Interviewer: The target is a DUF2087 domain-containing protein from a Bacteroidota bacterium: MTWEALLEKIEKRFGTSPSEEALLFLIGLNELGGWPAGEERQVKADLIRLGTAVLLCRAGYLERTGTDAEGWPVYERRAPLPPWPAAQQRRFLREAILSYFAEIGEL

The starting binder is this nanobody: QVQLQESGGGLVQPGGSLRLSCAASGSDVSRYIVGWYRQAPGKQREPVAISILGGKTLYAEPVKGRFTISRDNAQNKVYLQMNSLKPEDTAVYYCWLISLSNLGSSWGQGTQVTVSS

The two are predicted to dock like this:
């Protein structure tokens, strides 16, 4: 599945083209399995952060080590991130997002 | 720039039912994650029910089995069916949505629900 095909699939279903940040948010929401209590803006930021952590974990840079008292996954660094130029970081992120949605077969 | 207007609140006896309605204008509700929050006097807003992508619904624990969120895309509305109401359900209920394009939120003005003998 290409990046454009993913965006087109989501746009046909929901009538909008999601930002990369929105895709990270959706990954975080899918992995958490619920909408947590708290300030709405902070919850959105935390879900984006979770989505990013999920992808970094799948790529070998983070390791999930547990769950905190509020039900959030806890991650620790397993390997340092390469000092990539911004364009390579975006390519990495897009490929990680594509791999995630291809594996779960949904959205 | 989507606008939200809630209706259907009121005074009801314990054990009763109410159906809240949220009319959306300016965009289609099908494009959004939508939900309901409530705020009791002196408390922070708390999530009640959320309808996410793929039709999945999530409910706060105190309302599970009693409240149902639904959508009517043809009328561009979101509903909250509230059954077996209790005094602790007394609050202002807000319709709410999140855009997938920028994760921005829009809120309605709220509708009062009072559950009292």
């Amino acid at each position: 599945m290409t990046w454009e095909a993913l965006l087109e699939k989501i746009e046909k279903r929901f009538g909008t083209s999601p930002s990369e940040e929105a895709l990270l948010f959706l990954i975080g929401l899918n992995e958490l399995g619920g909408w947590p209590a708290g300030e709405e803006r902070q919850v959105k930021a935390d879900l984006i952060r979770l989505g990013t952590a999920v992808l970094l974990c799948r790529a070998g840079y983070l390791e999930r080590t547990g769950t905190d008292a509020e039900g959030w996954p806890v991650y620790e660094r397993r390997a340092p991130l390469p000092p990539w130029p911004a364009a390579q970081q975006r390519r990495f992120l897009r490929e990680a997002i594509l791999s995630y949605f291809a594996e779960i077969g949904e959205l | 720039q989507v606008q939200l207007q809630e209706s259907g609140g009121g005074l009801v006896q314990p054990g009763g039912s109410l159906r809240l309605s949220c009319a959306a204008s300016g965009s289609d509700v099908s494009r959004y994650i939508v939900g309901w929050y409530r705020q009791a006097p002196g408390k922070q807003r708390e999530p009640v029910a959320i309808s996410i992508l793929g039709g999945k619904t999530l409910y706060a624990e105190p309302v599970k089995g009693r409240f149902t969120i639904s959508r009517d895309n043809a009328q561009n509305k979101v509903y909250l069916q509230m059954n077996s109401l209790k005094p602790e359900d007394t609050a202002v209920y807000y319709c709410w949505l999140i855009s997938l394009s920028n994760l921005g939120s829009s809120w309605g003005q709220g509708t009062q629900v009072t559950v009292s003998s």

Designer: Every structure and binding outcome here comes from computation, not from measurement.

Interviewer: The first design is L103->R. What does the binder's leucine touch, and what happens?

Designer: It sits against target E21, A22, F25 and I48, and its backbone hydrogen-bonds to target K44. Predicted binding is far weaker with arginine. No reliable pose emerges, but a long, charged side chain probably fits poorly in this largely nonpolar site.

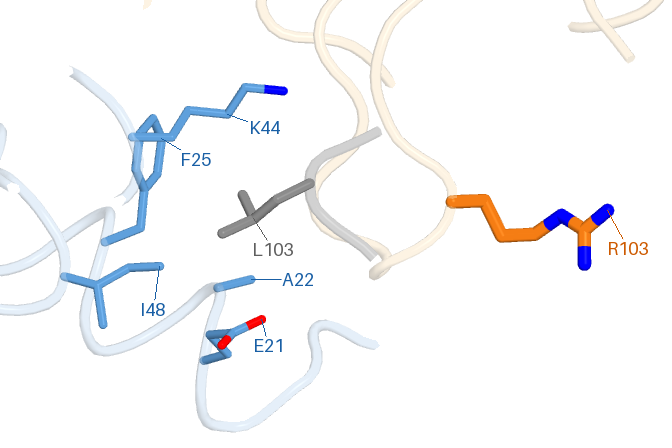
L103->R is overlaid on the parent's pose, with the old side chain gray, the new one orange, and target E21, A22, F25, K44 and I48 blue. These views use one predicted model apiece and draw its polar contacts as dashes; only those that persist from model to model count as bonds in the text.

Interviewer: What about I98->F/S105->T?

Designer: Binder I98 touches target W35 and K44, while S105 hydrogen-bonds to target E40 and K44. The pair is expected to hurt greatly. The binder shifts, with F98 against target F25, L26 and W35, and T105 against W35. Losing serine's hydrogen bonds may matter, though neither change is isolated.

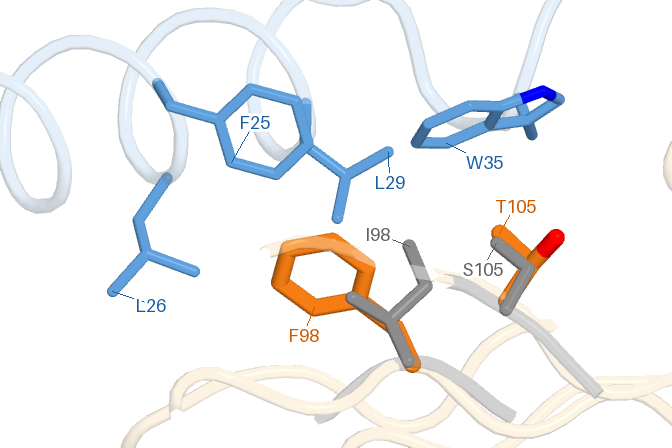
I98->F/S105->T appears with target F25, L26, L29 and W35, the parent overlaid on the new pose.

Interviewer: And L100->R, in the binder's CDR3 loop?

Designer: The leucine rests on target L26. Arginine is predicted to weaken binding. It contacts target F14 and T16 instead, and binder S105 loses its bond to target K44. Giving up the nonpolar contact between the leucines is a plausible cost.

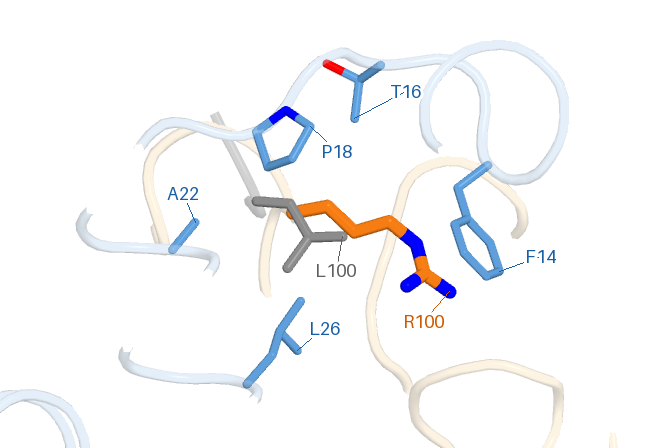
L100->R is shown with target F14, T16, P18, A22 and L26.

Interviewer: How does L58->F fare?

Designer: This CDR2 leucine lies against target G34. The change is computed to be favorable, so this design becomes the parent. F58 covers target G33 as well, and binder Y37 and L100 gain packing on target W35 and F14, respectively. Glycines leave the backbone exposed, which probably suits a flat ring.

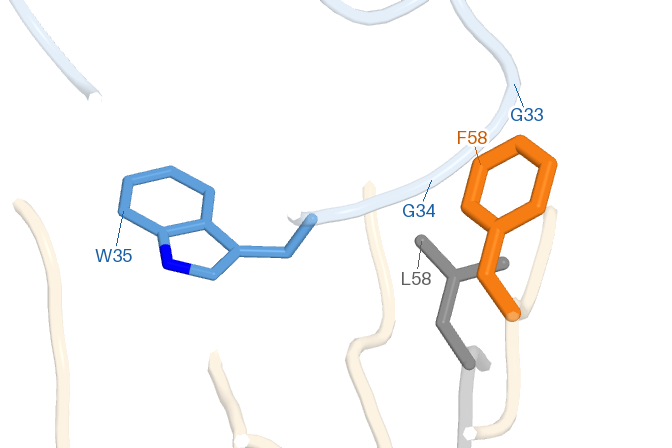
L58->F is shown beside target G33, G34 and W35.

Interviewer: What does S101->D do?

Designer: The serine only grazes target T16, S17 and S19. Predicted binding is improved, and D101 is carried forward. Aspartate grazes the same residues, so its own contacts don't explain the gain. It may settle the loop, since binder L100 now touches target P18 and forms a backbone hydrogen bond with target S19. Binder R31 also bonds to the backbone of target G15.

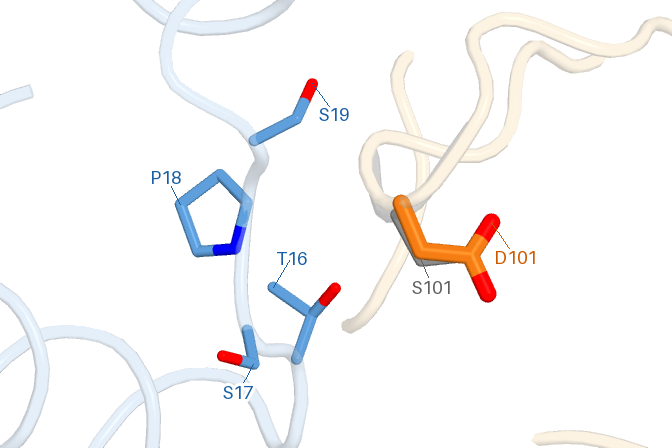
S101->D is shown with target T16, S17, P18 and S19.

Interviewer: Next is I33->L/L53->I, exchanging isomers.

Designer: In the parent, I33 touches target F25 and L26, and L53 touches target F14 and L107. Predicted binding is reduced. L33 keeps the same partners, I53 trades target L107 for L26, and binder L100 loses its hold on target P18, S19 and A22. Altered branching at either position may disturb that neighboring loop.

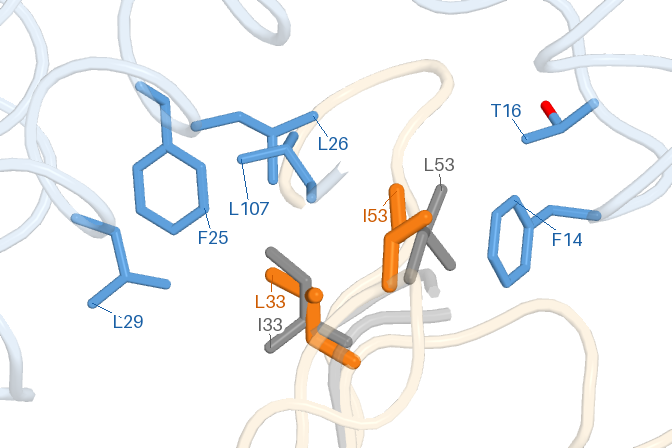
I33->L/L53->I appears with target F14, T16, F25, L26, L29 and L107.

Interviewer: What comes of S30->E/L100->I?

Designer: Binder S30 scarcely reaches target F14, while L100 contacts target P18, A22 and L26 and bonds to the S19 backbone. Together the changes are computed to be unfavorable. E30 stays peripheral. I100 keeps the backbone bond but lies on target T16, S17 and P18. Leaving the nonpolar helix residues may be the cost, although the glutamate could contribute.

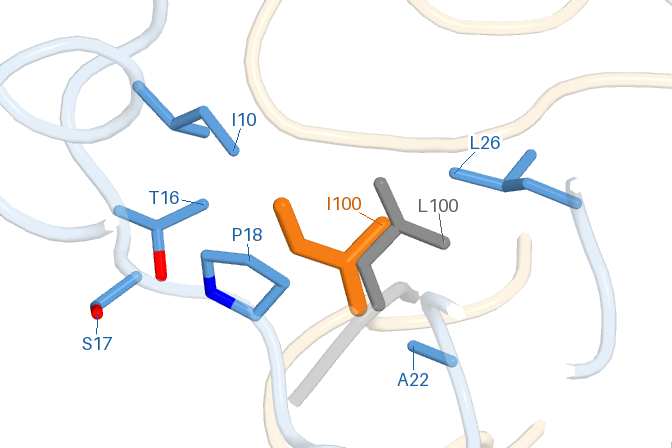
L100->I is shown with target I10, T16, S17, P18, A22 and L26.

Interviewer: And L100->E alone?

Designer: It replaces the same leucine on target P18, A22 and L26, and is predicted to weaken binding sharply. Glutamate retains target P18 and the backbone bond to S19, but loses A22 and L26. Backbone bonding apparently cannot make up for placing a charge where leucine provides nonpolar packing.

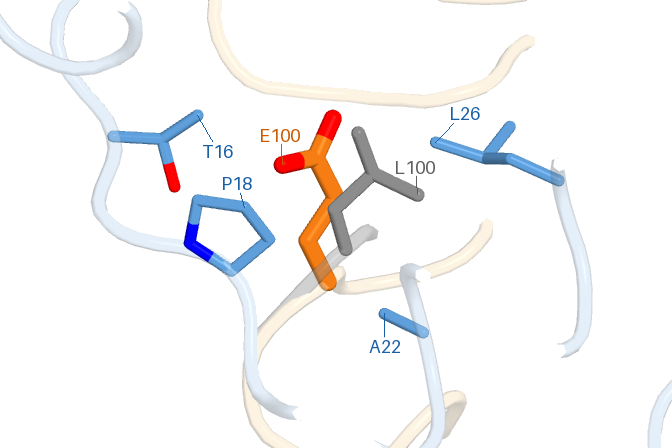
L100->E is drawn with target T16, P18, A22 and L26.

Interviewer: How about R31->Y/I52->N?

Designer: Binder R31 touches target G15 and hydrogen-bonds to its backbone, and I52 rests on target L26 and L29. Predicted binding is much weaker. In a shifted pose, Y31 meets target R13 and F14, and N52 bonds to the backbone of target N30. Some contacts with target F25 and W35 disappear. Either change could be removing an anchor that positions the binder.

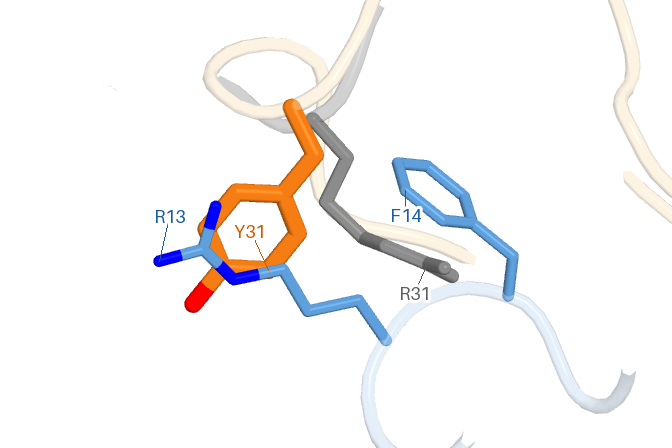
R31->Y appears with target R13 and F14, the parent overlaid on the new pose.

Interviewer: What happens with S105->Y?

Designer: The serine hydrogen-bonds to target E40 and K44. Tyrosine is expected to hurt. It leans on both and bonds to the E40 backbone, but the K44 bond goes, as do bonds from binder Y37 and W96. A small hydroxyl side chain seems better sized to bridge this charged pair.

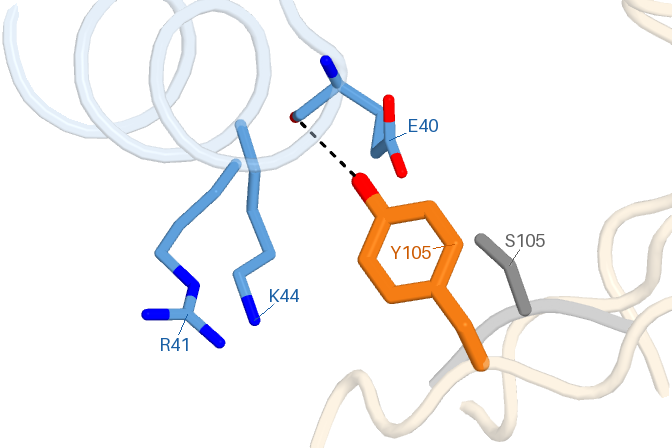
S105->Y is shown with target E40, R41 and K44.

Interviewer: And S30->R/W96->I?

Designer: Binder S30 just brushes target F14, whereas W96 touches target W35 and hydrogen-bonds to target E40. Predicted binding is stronger, and both changes enter the parent. R30 lies against target F14 and bonds to the backbone of target R13, while I96 hardly reaches E40. Arginine's reach may supply the gain, but this design cannot divide the credit.

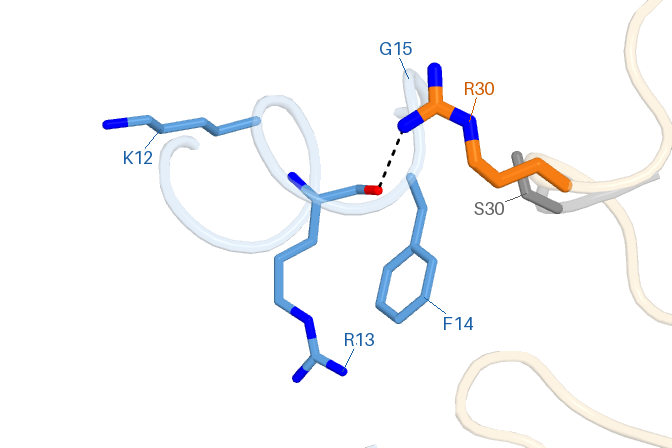
S30->R is shown with target K12, R13, F14 and G15.

Interviewer: What does L53->Y do to this parent?

Designer: Here the leucine contacts only target F14. The change is computed to be unfavorable. Yet tyrosine touches target F14, L26, F101, E106 and L107 and hydrogen-bonds to N30 and E106, and binder K56 gains a salt bridge to E106. Binder L100 does lose target A22, but the contacts don't readily explain the result.

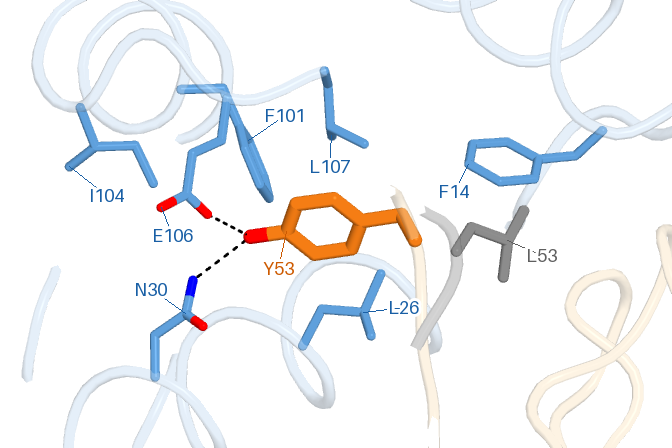
L53->Y is drawn with target F14, L26, N30, F101, E106 and L107.

Interviewer: Consider G35->P/L103->P.

Designer: Binder G35 has no consistent target contact, and L103 occupies its site among target E21, A22, F25 and I48. Predicted binding is greatly reduced. The pose moves, P35 meets target W35, and P103 only skims target E40 and K44. Proline lacks both leucine's reach and a backbone NH, which probably matters at 103, though P35 may share the blame.

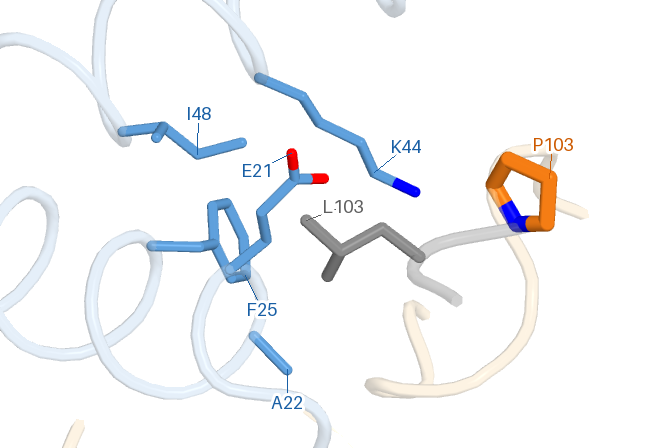
L103->P is shown with target E21, A22, F25, K44 and I48.

Interviewer: What about R31->K/L103->F?

Designer: Binder R31 touches target G15 and T16 and bonds to the G15 backbone, and L103 sits as before. This pair is expected to hurt badly. The binder shifts, and K31 contacts target F14 instead. F103 keeps target E21, A22 and F25, but loses I48 and touches K44 without the hydrogen bond. Shape may matter beyond charge or hydrophobicity at either position.

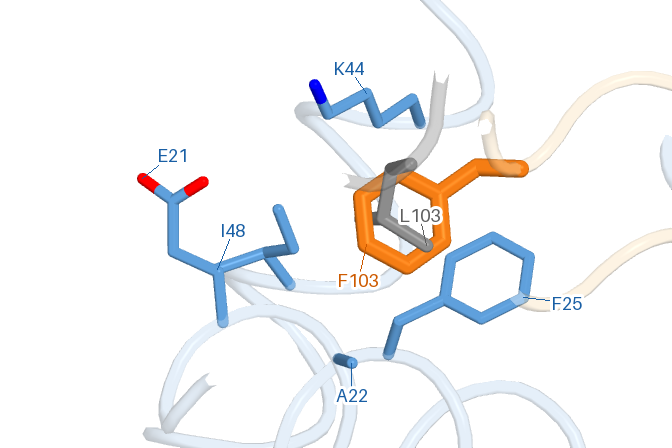
L103->F is drawn with target E21, A22, F25, K44 and I48.

Interviewer: How does I96->R turn out?

Designer: The isoleucine makes only glancing contact with target E40. Arginine is computed to be strongly unfavorable. It touches target W35 and forms a salt bridge with E40, but also approaches target K44, which binder I98 no longer contacts. Repulsion from that lysine and disturbed packing probably outweigh the salt bridge.

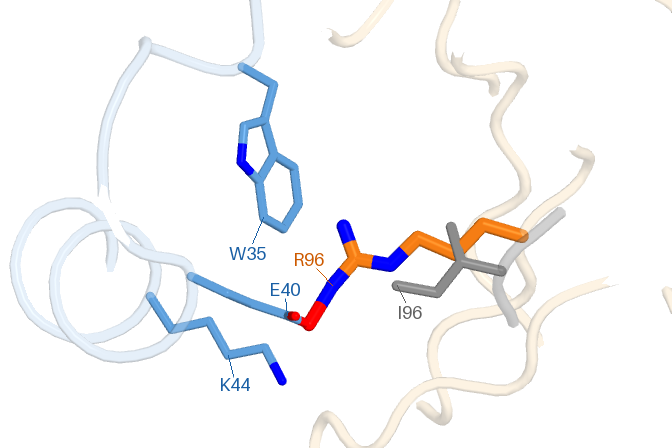
I96->R is shown with target W35, E40 and K44.

Interviewer: And L103->R/S105->E?

Designer: Binder L103 fills the site by target F25 and I48, and S105 bridges target E40 and K44. Predicted binding is far weaker. The pose changes, leaving R103 without a stable partner and E105 against target E40, where like charges probably repel. Arginine alone is already very costly in the starting design, so glutamate's share is uncertain.

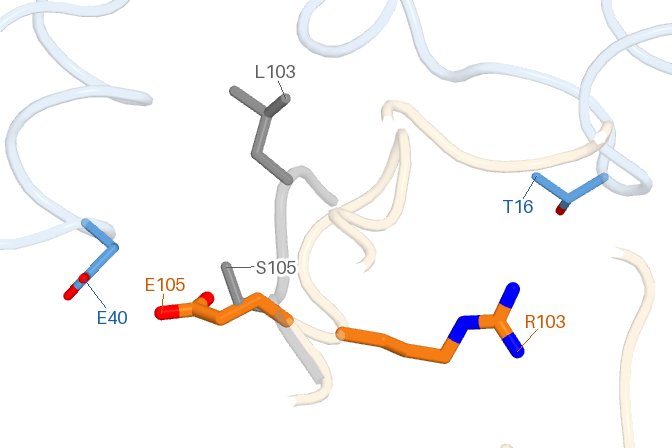
L103->R/S105->E appears with target T16 and E40, the parent overlaid on the new pose.

Interviewer: What follows from R30->T/D101->E?

Designer: Binder R30 touches target F14 and bonds to the R13 backbone, while D101 bonds through its own backbone to target S19. Predicted binding is essentially unchanged, so the parent stays. T30 loses the bond and only brushes F14, E101 keeps its bond, and binder L100 regains target L26. The effects may offset each other, or R30 may matter less than its contacts suggest.

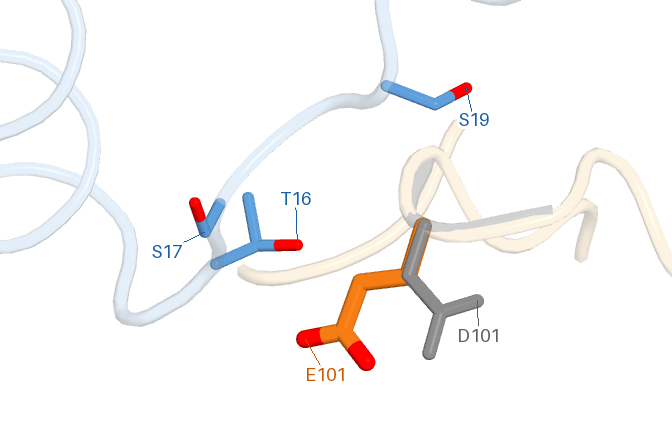
D101->E is shown with target T16, S17 and S19.

Interviewer: Which design is best overall?

Designer: The one carrying S30->R/L58->F/W96->I/S101->D, with a confidently modelled interface and much stronger predicted binding than the start: QVQLQESGGGLVQPGGSLRLSCAASGSDVRRYIVGWYRQAPGKQREPVAISILGGKTFYAEPVKGRFTISRDNAQNKVYLQMNSLKPEDTAVYYCILISLDNLGSSWGQGTQVTVSS

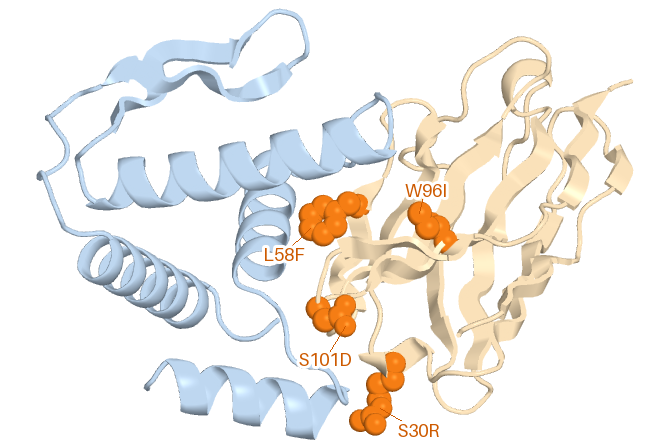
The final complex shows the target in pale blue and the binder in pale orange, with side chains that differ from the start as orange spheres.

Interviewer: So what does this target want from a binder?

Designer: The predictions favor two leucines in CDR3: L103 among target A22, F25 and I48, and L100 by target P18 and A22, with its backbone bonded to S19. They also favor an acidic residue at binder 101, a small serine at 105 bridging target E40 and K44, and an aromatic ring at 58 over target G33 and G34.

Around these, the best design keeps aliphatic residues at binder 33, 52 and 53 against target F25, L26 and F14, while binder Y37, P47 and I50 surround target W35. Binder R30 and R31 reach the target backbone, though R30 and I96 are supported only as a pair.

The predictions argue against charge at binder 100, arginine at 96 or 103, and tyrosine at 53 or 105. Extra contacts alone are no guarantee, and every design that shifts the pose has much weaker predicted binding.